Mutations in an antibody Fv designed against a type I restriction endonuclease subunit M

The target was type I restriction endonuclease subunit M from Methylophilaceae, possibly a single domain of it.

Target sequence: MITATLKEHCDAHQLNITPFIDQYAYKQWGELSLDDIAANNDELNEVAGHVLGKYNLPTGEDIYIETSWSDVERYTVVMFCGER

Starting Fv, numbered sequentially along each chain: VH: DVQLQESGPSLVKPSQTLSLTCSVTGDSISRRFWSWIRKFPGNRLEYMGYVYLEGKTKYNPSLKSRISITRDTSKNQYYLDLNSVTTEDTATYYCANGGLEYWGQGTLVTVSA VL: DIVLTQSPATLSVTPGNSVSLSCRASQSVSRYLHWYQQKSHESPRLLIKYASFKESGIPSRFRGRGRGTRFRLSINSVETEDFGMYFCQQSDGFPLTFGGGTKLEIK

A model of the two together, with the target as the first chain:
């Protein structure tokens, strides 16, 4: 769910990402453009798709929360922007 | 509005070290991942590696121990050093952020005797 | 390394017609597949990230699809500014790798 690189950073700086996960769970996609917000919301109606949220850490870095799903799998990853 | 600009020599002799600088404006390099990519004649792109938080790095194994990527946060610059170059290292070199969203304009480096 | 195979190598099209560019990965990359355009004497321009998310300012005629090992970039009603090279790139495995490119040219 969270990448090792981001977890190490959060542990070292005592950062709690739960508020960002909560925003994401309520479809508050963060620092996306209006077009990307609309694209996420349209994708939620698909049987297979993906959505992306972007957030800024208190230490200044941007992170992504990304969910991809299909009829056989669903996963969510929390990572630095540019990590994957 | 992030901008990247490569600088360095356009000609390097075989066996020497190729050294390039990427100057970044519009963002602090301490907060992101920063990459080097090169494009060979014939349109083949190769990801070289990145530098990220606290100066940690990750390098393409194809470059083995020849590559070093470093940064100077006070100058908002990061650097590529490629040791022991051959003519096969002739390419256009690009700097980019970790997500490859913002690219410099590229600099052609020719390795020739 | 994850090999990305793009086809066709060259695609000739009359402006106004639609095209689809293919990228195949040697193993699943989930949705960690991105598309770039590169015109002569320019740097690569990110068009689509994570298979289907358009970057800001990219026209609606561009559409990305796919997951796993098979991906497509569609351009509906090609315009003259669309001619150039197109590359796919994966970020699921390190090192990041690029496809060999598809040249989109005027017919």
């Amino acid at each position: 769910m969270i990448t090792a690189t981001l977890k190490e950073h959060c542990d070292a700086h005592q950062l709690n990402i739960t508020p960002f996960i909560d925003q994401y769970a309520y479809k508050q996609w963060g620092e996306l453009s209006l077009d990307d917000i609309a694209a996420n919301n349209d994708e939620l109606n698909e049987v297979a798709g993906h959505v992306l949220g972007k957030y800024n850490l208190p230490t200044g870095e941007d992170i992504y929360i990304e969910t991809s799903w299909s009829d056989v799998e669903r996963y969510t990853v929390v990572m630095f922007c540019g990590e994957r | 509005d992030v901008q990247l600009q490569e600088s360095g020599p356009s000609l390097v002799k075989p066996s020497q070290t190729l050294s390039l600088t990427c100057s970044v404006t519009g963002d602090s390099i301490s907060r992101r991942f920063w990459s080097w990519i090169r494009k060979f004649p014939g349109n083949r792109l190769e990801y070289m590696g990145y530098v990220y938080l606290e100066g940690k790095t990750k390098y393409n194994p194809s470059l083995k121990s020849r590559i070093s990527i470093t940064r100077d946060t006070s100058k908002n610059q990061y650097y590529l050093d490629l040791n022991s170059v051959t003519t096969e290292d002739t390419a256009t070199y690009y700097c980019a952020n970790g997500g490859l969203e913002y690219w410099g304009q590229g600099t052609l480096v020719t390795v020739s005797a | 390394d994850i090999v990305l195979t793009q086809s066709p190598a060259t695609l000739s099209v009359t402006p106004g017609n639609s095209v689809s560019l293919s990228c195949r990965a040697s193993q699943s990359v989930s949705r960690y597949l991105h598309w770039y355009q590169q015109k002569s004497h320019e740097s690569p321009r990110l068009l689509i990230k994570y298979a289907s998310f358009k970057e800001s300012g990219i026209p609606s005629r561009f559409r990305g699809r796919g997951r796993g090992t098979r991906f497509r970039l569609s351009i509906n009603s090609v315009e003259t500014e669309d001619f150039g090279m197109y590359f796919c790139q994966q970020s699921d495995g390190f090192p990041l790798t690029f496809g060999g490119g598809t040249k989109l040219e005027i017919k």

All structures and binding effects described here were computed rather than measured.

The first variant changed heavy-chain Leu53 to Phe and heavy-chain Gly98 to Leu, and predicted binding was reduced. Leu53 had rested against target His9, Glu61 and Phe80, while Gly98 grazed Gly82. The variant could not be placed reliably on the target. Both replacements were larger, so crowding at either site was a possible cause.

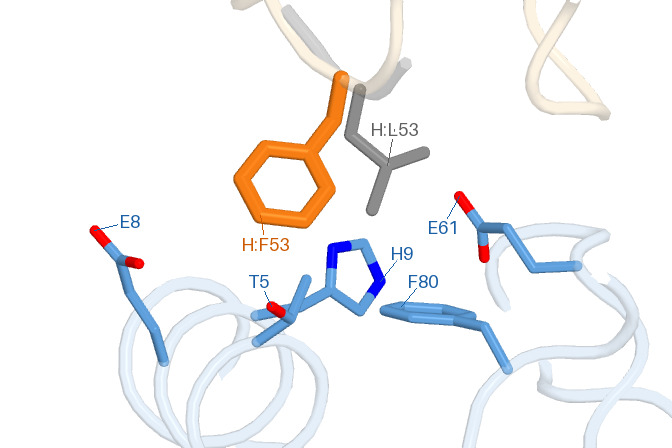
Heavy-chain Leu53 to Phe, overlaid on the earlier design's pose near target His9, Glu61 and Phe80, with the old side chain gray, the new one orange and target residues blue. These views use one predicted model apiece and draw its polar contacts as dashes; some don't hold up in repeat predictions, and the text doesn't count them.

Heavy-chain Leu100 to Arg, combined with light-chain Ser30 to Leu, greatly improved predicted binding. Arg100 lightly touched target Arg84, where the leucine had made no consistent contact, and Leu30 offered target Tyr75 a hydrophobic surface that serine had lacked. Heavy-chain Phe33 also gained packing against target Gly82, as did light-chain Arg31 against Ser68 and light-chain Tyr32 against Met79. This variant became the working design.

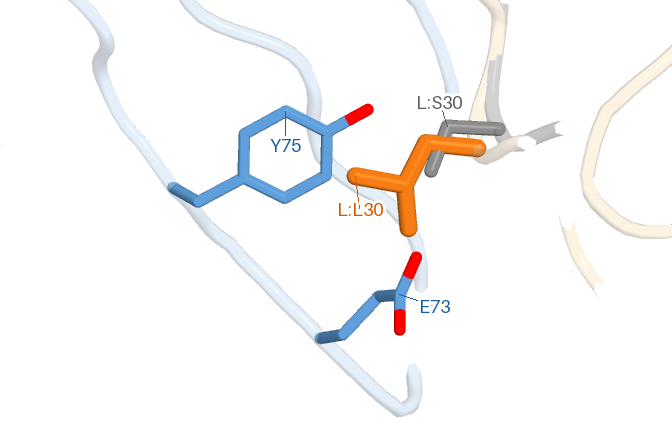
Light-chain Ser30 to Leu, with target Glu73 and Tyr75.

Changing heavy-chain Arg31 to Lys was favored by the calculation. Lysine kept the positive charge and the packing against target Gly60, and added a hydrogen bond to the backbone of Thr59. Its smaller tip may have fitted this loop more easily. Lys31 was carried forward.

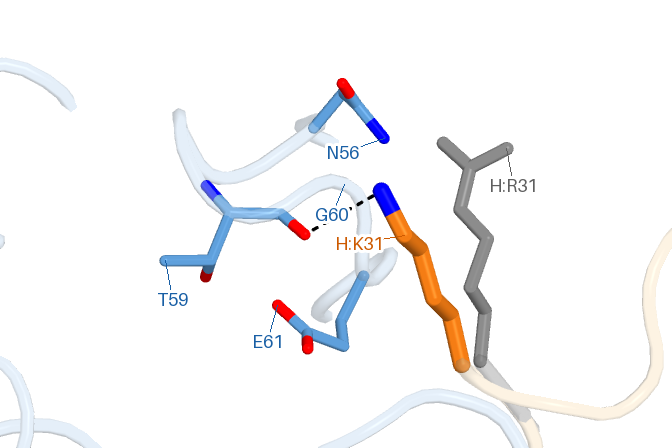
Heavy-chain Arg31 to Lys, with target Thr59, Gly60 and Glu61.

Predicted affinity was lower with heavy-chain Phe33 to Tyr and light-chain Phe53 to Tyr. Tyr33 still lay against target Phe80, Gly82 and Glu83, while Tyr53 gave up Val51 and hydrogen-bonded to Asn40 and the Leu52 backbone. Elsewhere, heavy-chain Lys56 lost its salt bridge to target Glu8, and light-chain Arg31 lost hydrogen bonds to His50 and Tyr75. Accommodating the hydroxyls may have cost more than the new bonds returned.

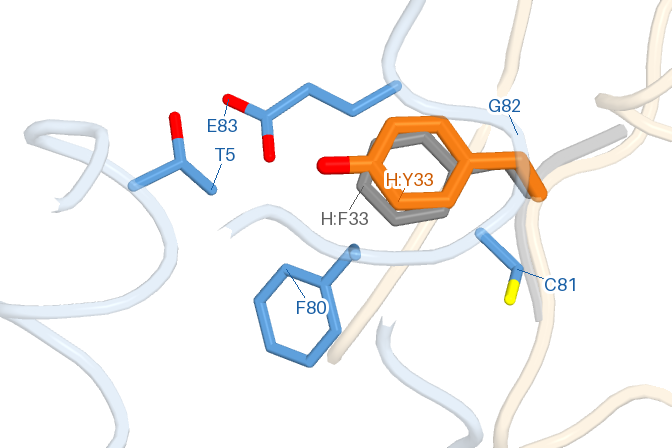
Heavy-chain Phe33 to Tyr, with target Phe80, Gly82 and Glu83.

Heavy-chain Tyr52 to His was predicted to be harmful. Both rings packed against target Thr5, but with histidine, heavy-chain Phe33 lost contact with target Gly82 and heavy-chain Leu53 with His9. The larger tyrosine ring may have helped to position these neighbors.

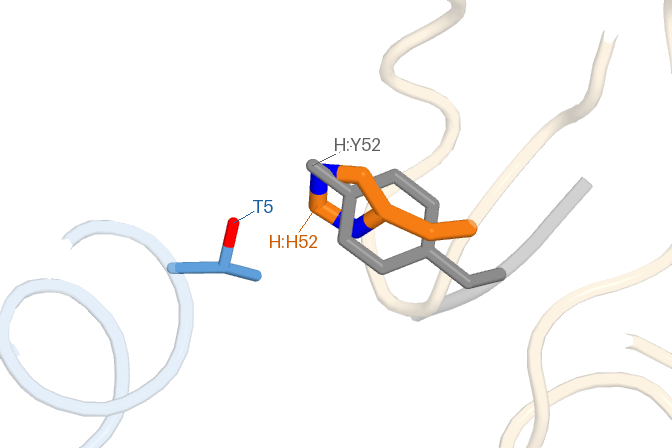
Heavy-chain Tyr52 to His, with target Thr5.

Heavy-chain Gly98 to Tyr together with light-chain Phe53 to Glu greatly reduced predicted binding, and no dependable model of the complex emerged. The first mutation put a bulky ring where glycine had skimmed target Gly82. The second replaced a ring lying on target His50, Val51 and Leu52 with a charge poorly suited to that largely nonpolar strand. Either could have been responsible.

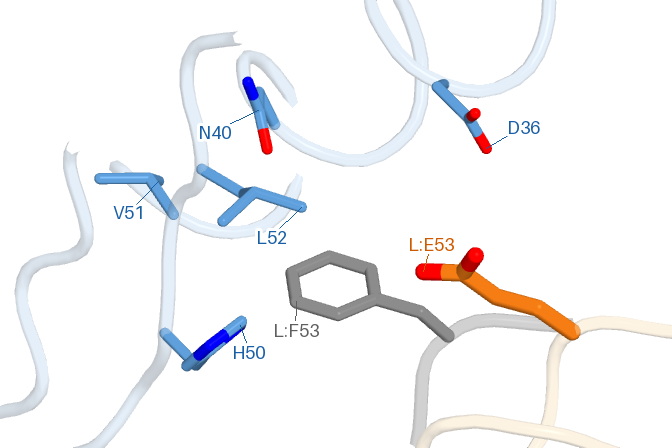
Light-chain Phe53 to Glu, with target His50, Val51 and Leu52.

The calculation disfavored heavy-chain Gly99 to Ser paired with light-chain Tyr50 to Arg. Ser99, like glycine, only brushed target Gly82. Arg50 kept contact with target Tyr64 and formed a salt bridge to Glu66, but gave up Leu52, Met79 and a hydrogen bond to the Arg84 backbone. Heavy-chain Arg32 also lost its salt bridge to target Asp62. The new ion pair apparently did not make up for these losses.

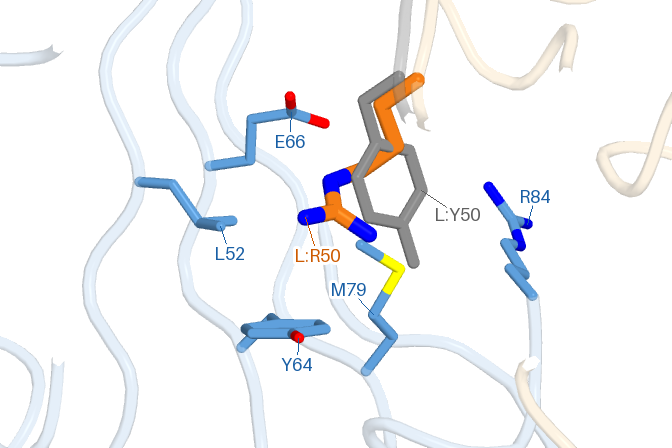
Light-chain Tyr50 to Arg, with target Leu52, Tyr64, Glu66 and Met79.

With heavy-chain Lys31 to Asn and heavy-chain Phe33 to Arg, predicted affinity was lower. Asn31 packed against target Gly60 and Glu61 but lacked the bond to Thr59. Arg33 retained only Glu83, leaving target Phe80 and Gly82, and heavy-chain Tyr52 came away from Thr5. Both the shorter residue at 31 and the missing ring at 33 may have contributed.

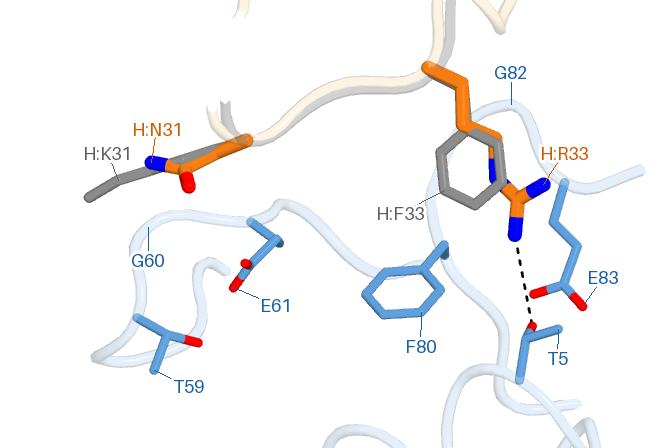
Heavy-chain Lys31 to Asn and Phe33 to Arg, with target Thr59, Gly60, Phe80 and Glu83.

Heavy-chain Phe33 to Gln with heavy-chain Leu53 to Ile reduced predicted binding. Glutamine, like arginine, kept only target Glu83. Isoleucine, which branches closer to the backbone, held target Glu61 and Phe80 but not His9. A new hydrogen bond from heavy-chain Glu54 to His9 evidently did not offset the thinner packing.

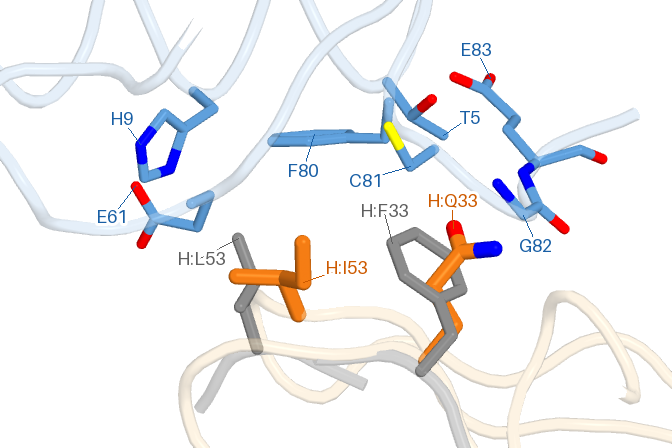
Heavy-chain Phe33 to Gln and Leu53 to Ile, with target His9, Glu61, Phe80 and Glu83.

Light-chain Arg31 to Lys and light-chain Tyr50 to Ser were together strongly disfavored by the calculation. Lys31 lay against target Ser68 but lost arginine's packing and hydrogen bond with His50. Ser50 was too small to cover target Leu52, Tyr64 and Met79, and light-chain Lys49 lost its bond to Tyr64. Uncovering this hydrophobic patch probably accounted for part of the loss.

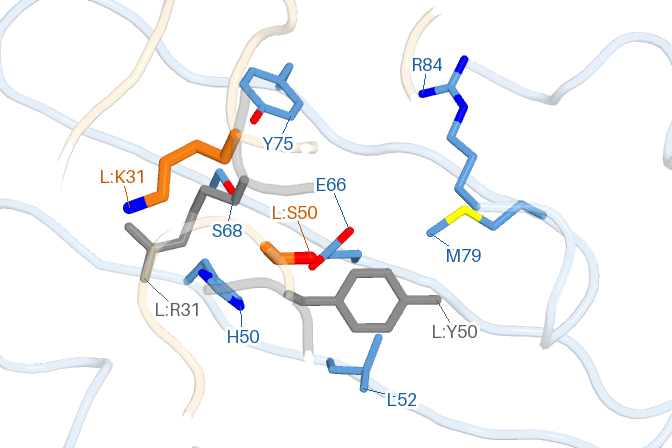
Light-chain Arg31 to Lys and Tyr50 to Ser, with target His50, Leu52, Ser68 and Met79.

Predicted affinity was much lower for heavy-chain Lys31 to Gly combined with light-chain Ser91 to Lys. The position of this variant on the target was uncertain. Glycine removed the side chain that had met target Thr59 and Gly60. Lys91 put a long, positive side chain where serine had nestled against target Arg84, possibly causing crowding or repulsion.

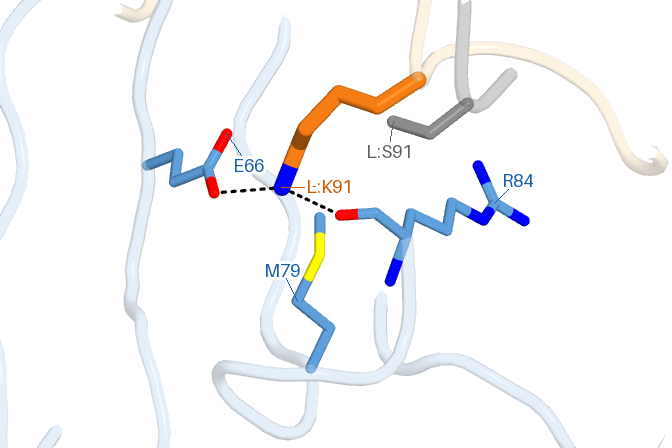
Light-chain Ser91 to Lys, with target Glu66, Met79 and Arg84.

On its own, light-chain Ser91 to Asp was predicted to be harmful. Aspartate stayed against target Arg84 but formed no salt bridge and lost serine's hydrogen bond to its backbone, while light-chain Tyr32 lost contact with target Met79. The site seemed to prefer a small, neutral side chain even to a complementary charge.

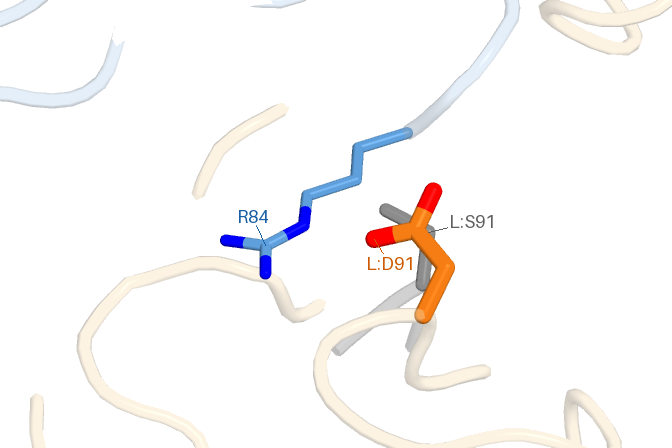
Light-chain Ser91 to Asp, with target Arg84.

Returning heavy-chain Arg100 to Leu greatly reduced predicted binding. Arginine had only grazed target Gly82 and Arg84, but leucine made no lasting contact, and heavy-chain Phe33 lost its packing against target Gly82 and Glu83. This suggested that Arg100 supplied much of the earlier gain shared with light-chain Leu30. Its light contacts did not explain so large an effect, though attraction to this acidic target may have played a part.

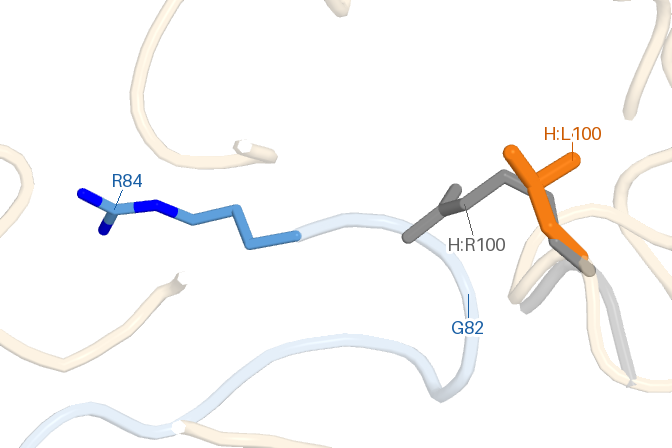
Heavy-chain Arg100 to Leu, with target Gly82 and Arg84.

Heavy-chain Phe33 to His was disfavored by the calculation. The smaller, more polar ring kept target Phe80 and Glu83 but lost Gly82. Along with the tyrosine, arginine and glutamine variants, which each carried a second mutation, this pointed to a preference for a fully nonpolar ring.

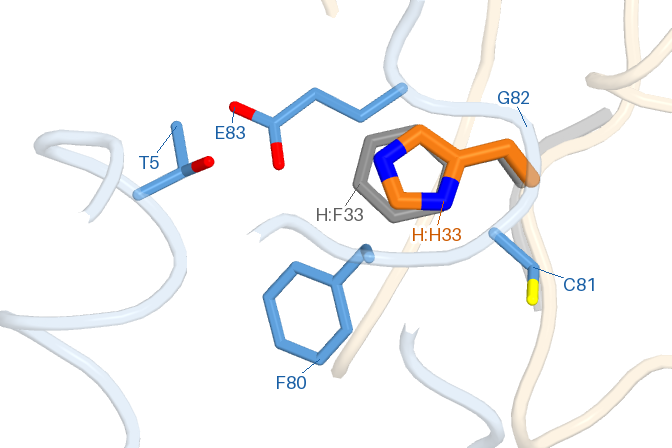
Heavy-chain Phe33 to His, with target Phe80, Gly82 and Glu83.

Light-chain Tyr32 to Arg was predicted to be very harmful. Arginine turned a hydrogen bond with target Glu66 into a salt bridge but abandoned the packing against Met79 and Arg84. Light-chain Arg31 and Lys49 traded their hydrogen bonds for salt bridges to target Glu43 and Asp36, respectively. Three new ion pairs thus seemed a poor substitute for a ring that both packed and hydrogen-bonded.

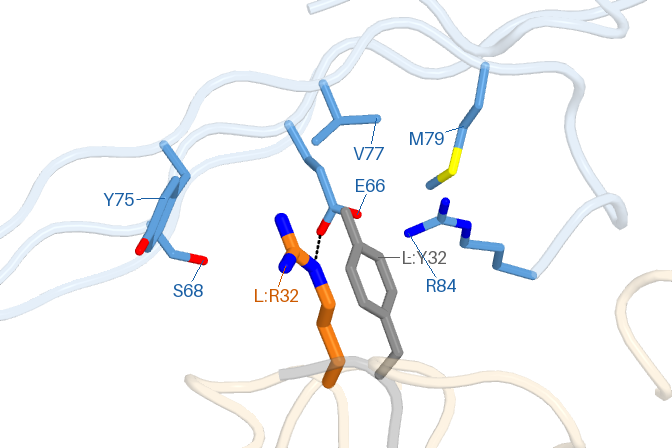
Light-chain Tyr32 to Arg, with target Glu66, Met79 and Arg84.

Light-chain Tyr50 to Phe with light-chain Leu96 to Phe improved predicted binding. Phe50 lost the hydrogen bond to the target Arg84 backbone but still covered Leu52, Tyr64 and Met79, suggesting that the ring mattered more than the hydroxyl. Phe96 lightly touched target Glu83 and Arg84, where leucine had had no regular partner. Neither mutation could be credited alone, and both entered the working design.

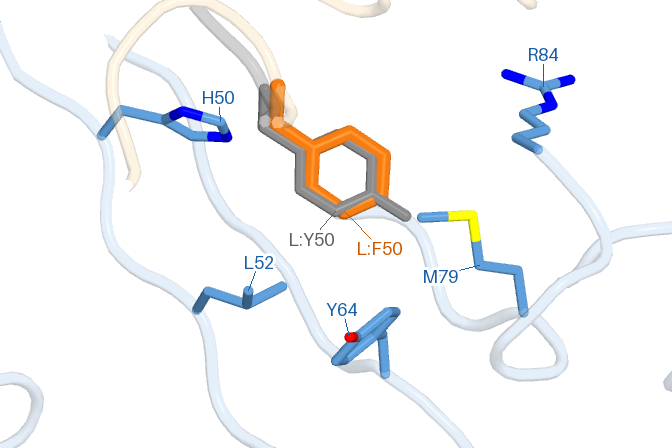
Light-chain Tyr50 to Phe, with target Leu52, Tyr64, Met79 and Arg84.

Predicted binding was essentially unchanged by heavy-chain Gly99 to Thr and light-chain Arg31 to Tyr. Thr99 packed against target Cys81, and Tyr31 spread over Gly49, His50 and Ser68 but lacked arginine's hydrogen bond to His50. Light-chain Phe50 lost target Met79 while gaining Arg84. Gains and losses appeared to balance, and the working design was retained.

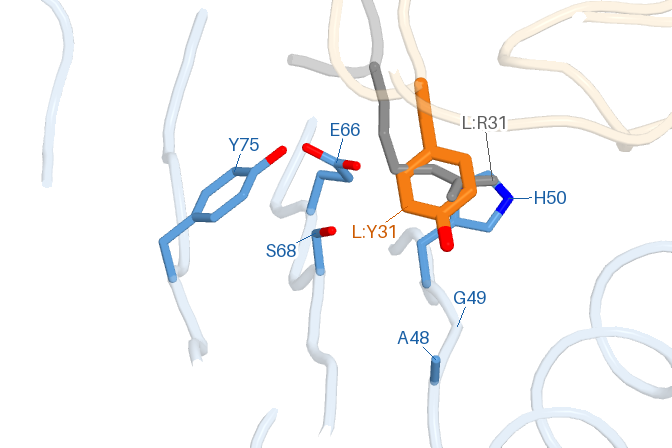
Light-chain Arg31 to Tyr, with target Gly49, His50 and Ser68.

The best design carried heavy-chain Lys31 and Arg100 and light-chain Leu30, Phe50 and Phe96, and its predicted affinity was much higher than that of the starting Fv.

Final sequence: VH: DVQLQESGPSLVKPSQTLSLTCSVTGDSISKRFWSWIRKFPGNRLEYMGYVYLEGKTKYNPSLKSRISITRDTSKNQYYLDLNSVTTEDTATYYCANGGREYWGQGTLVTVSA VL: DIVLTQSPATLSVTPGNSVSLSCRASQSVLRYLHWYQQKSHESPRLLIKFASFKESGIPSRFRGRGRGTRFRLSINSVETEDFGMYFCQQSDGFPFTFGGGTKLEIK

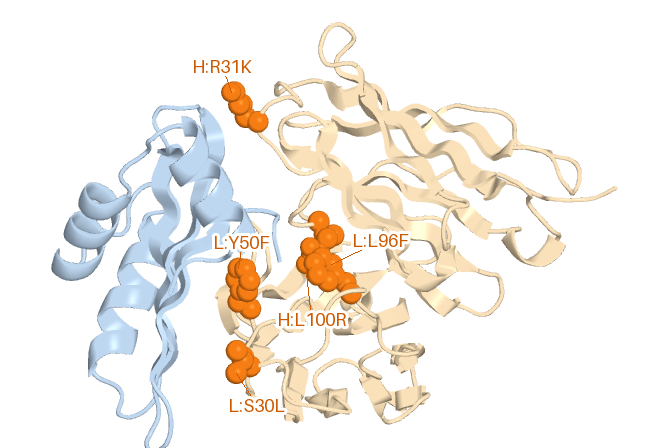
The final complex, with the target pale blue, the binder pale orange and side chains that differ from the start as orange spheres.

Overall, the predictions favored aromatic cover of the target's strands, held by light-chain Phe50 on Leu52, Tyr64 and Met79, Phe53 on His50 to Leu52, and Tyr32 on Met79 and Arg84 with a hydrogen bond to Glu66. Light-chain Leu30 added nonpolar contact with target Tyr75. In the heavy chain, they favored Phe33 and Leu53 around target Phe80 and Tyr52 against Thr5.

Around the target's Gly82 to Arg84 end, the calculations strongly favored heavy-chain Arg100, which hydrogen-bonded to the Arg84 backbone in the final model, and preferred small, neutral light-chain Ser91 beside the salt bridge from light-chain Asp92. Heavy-chain Lys31 and Arg32 supplied positive charges for target Glu61 and Asp62. The predictions disfavored replacing interface rings with charged or smaller polar side chains, even when salt bridges resulted. They also argued against bulk at heavy-chain position 98, although it was tested only alongside other mutations.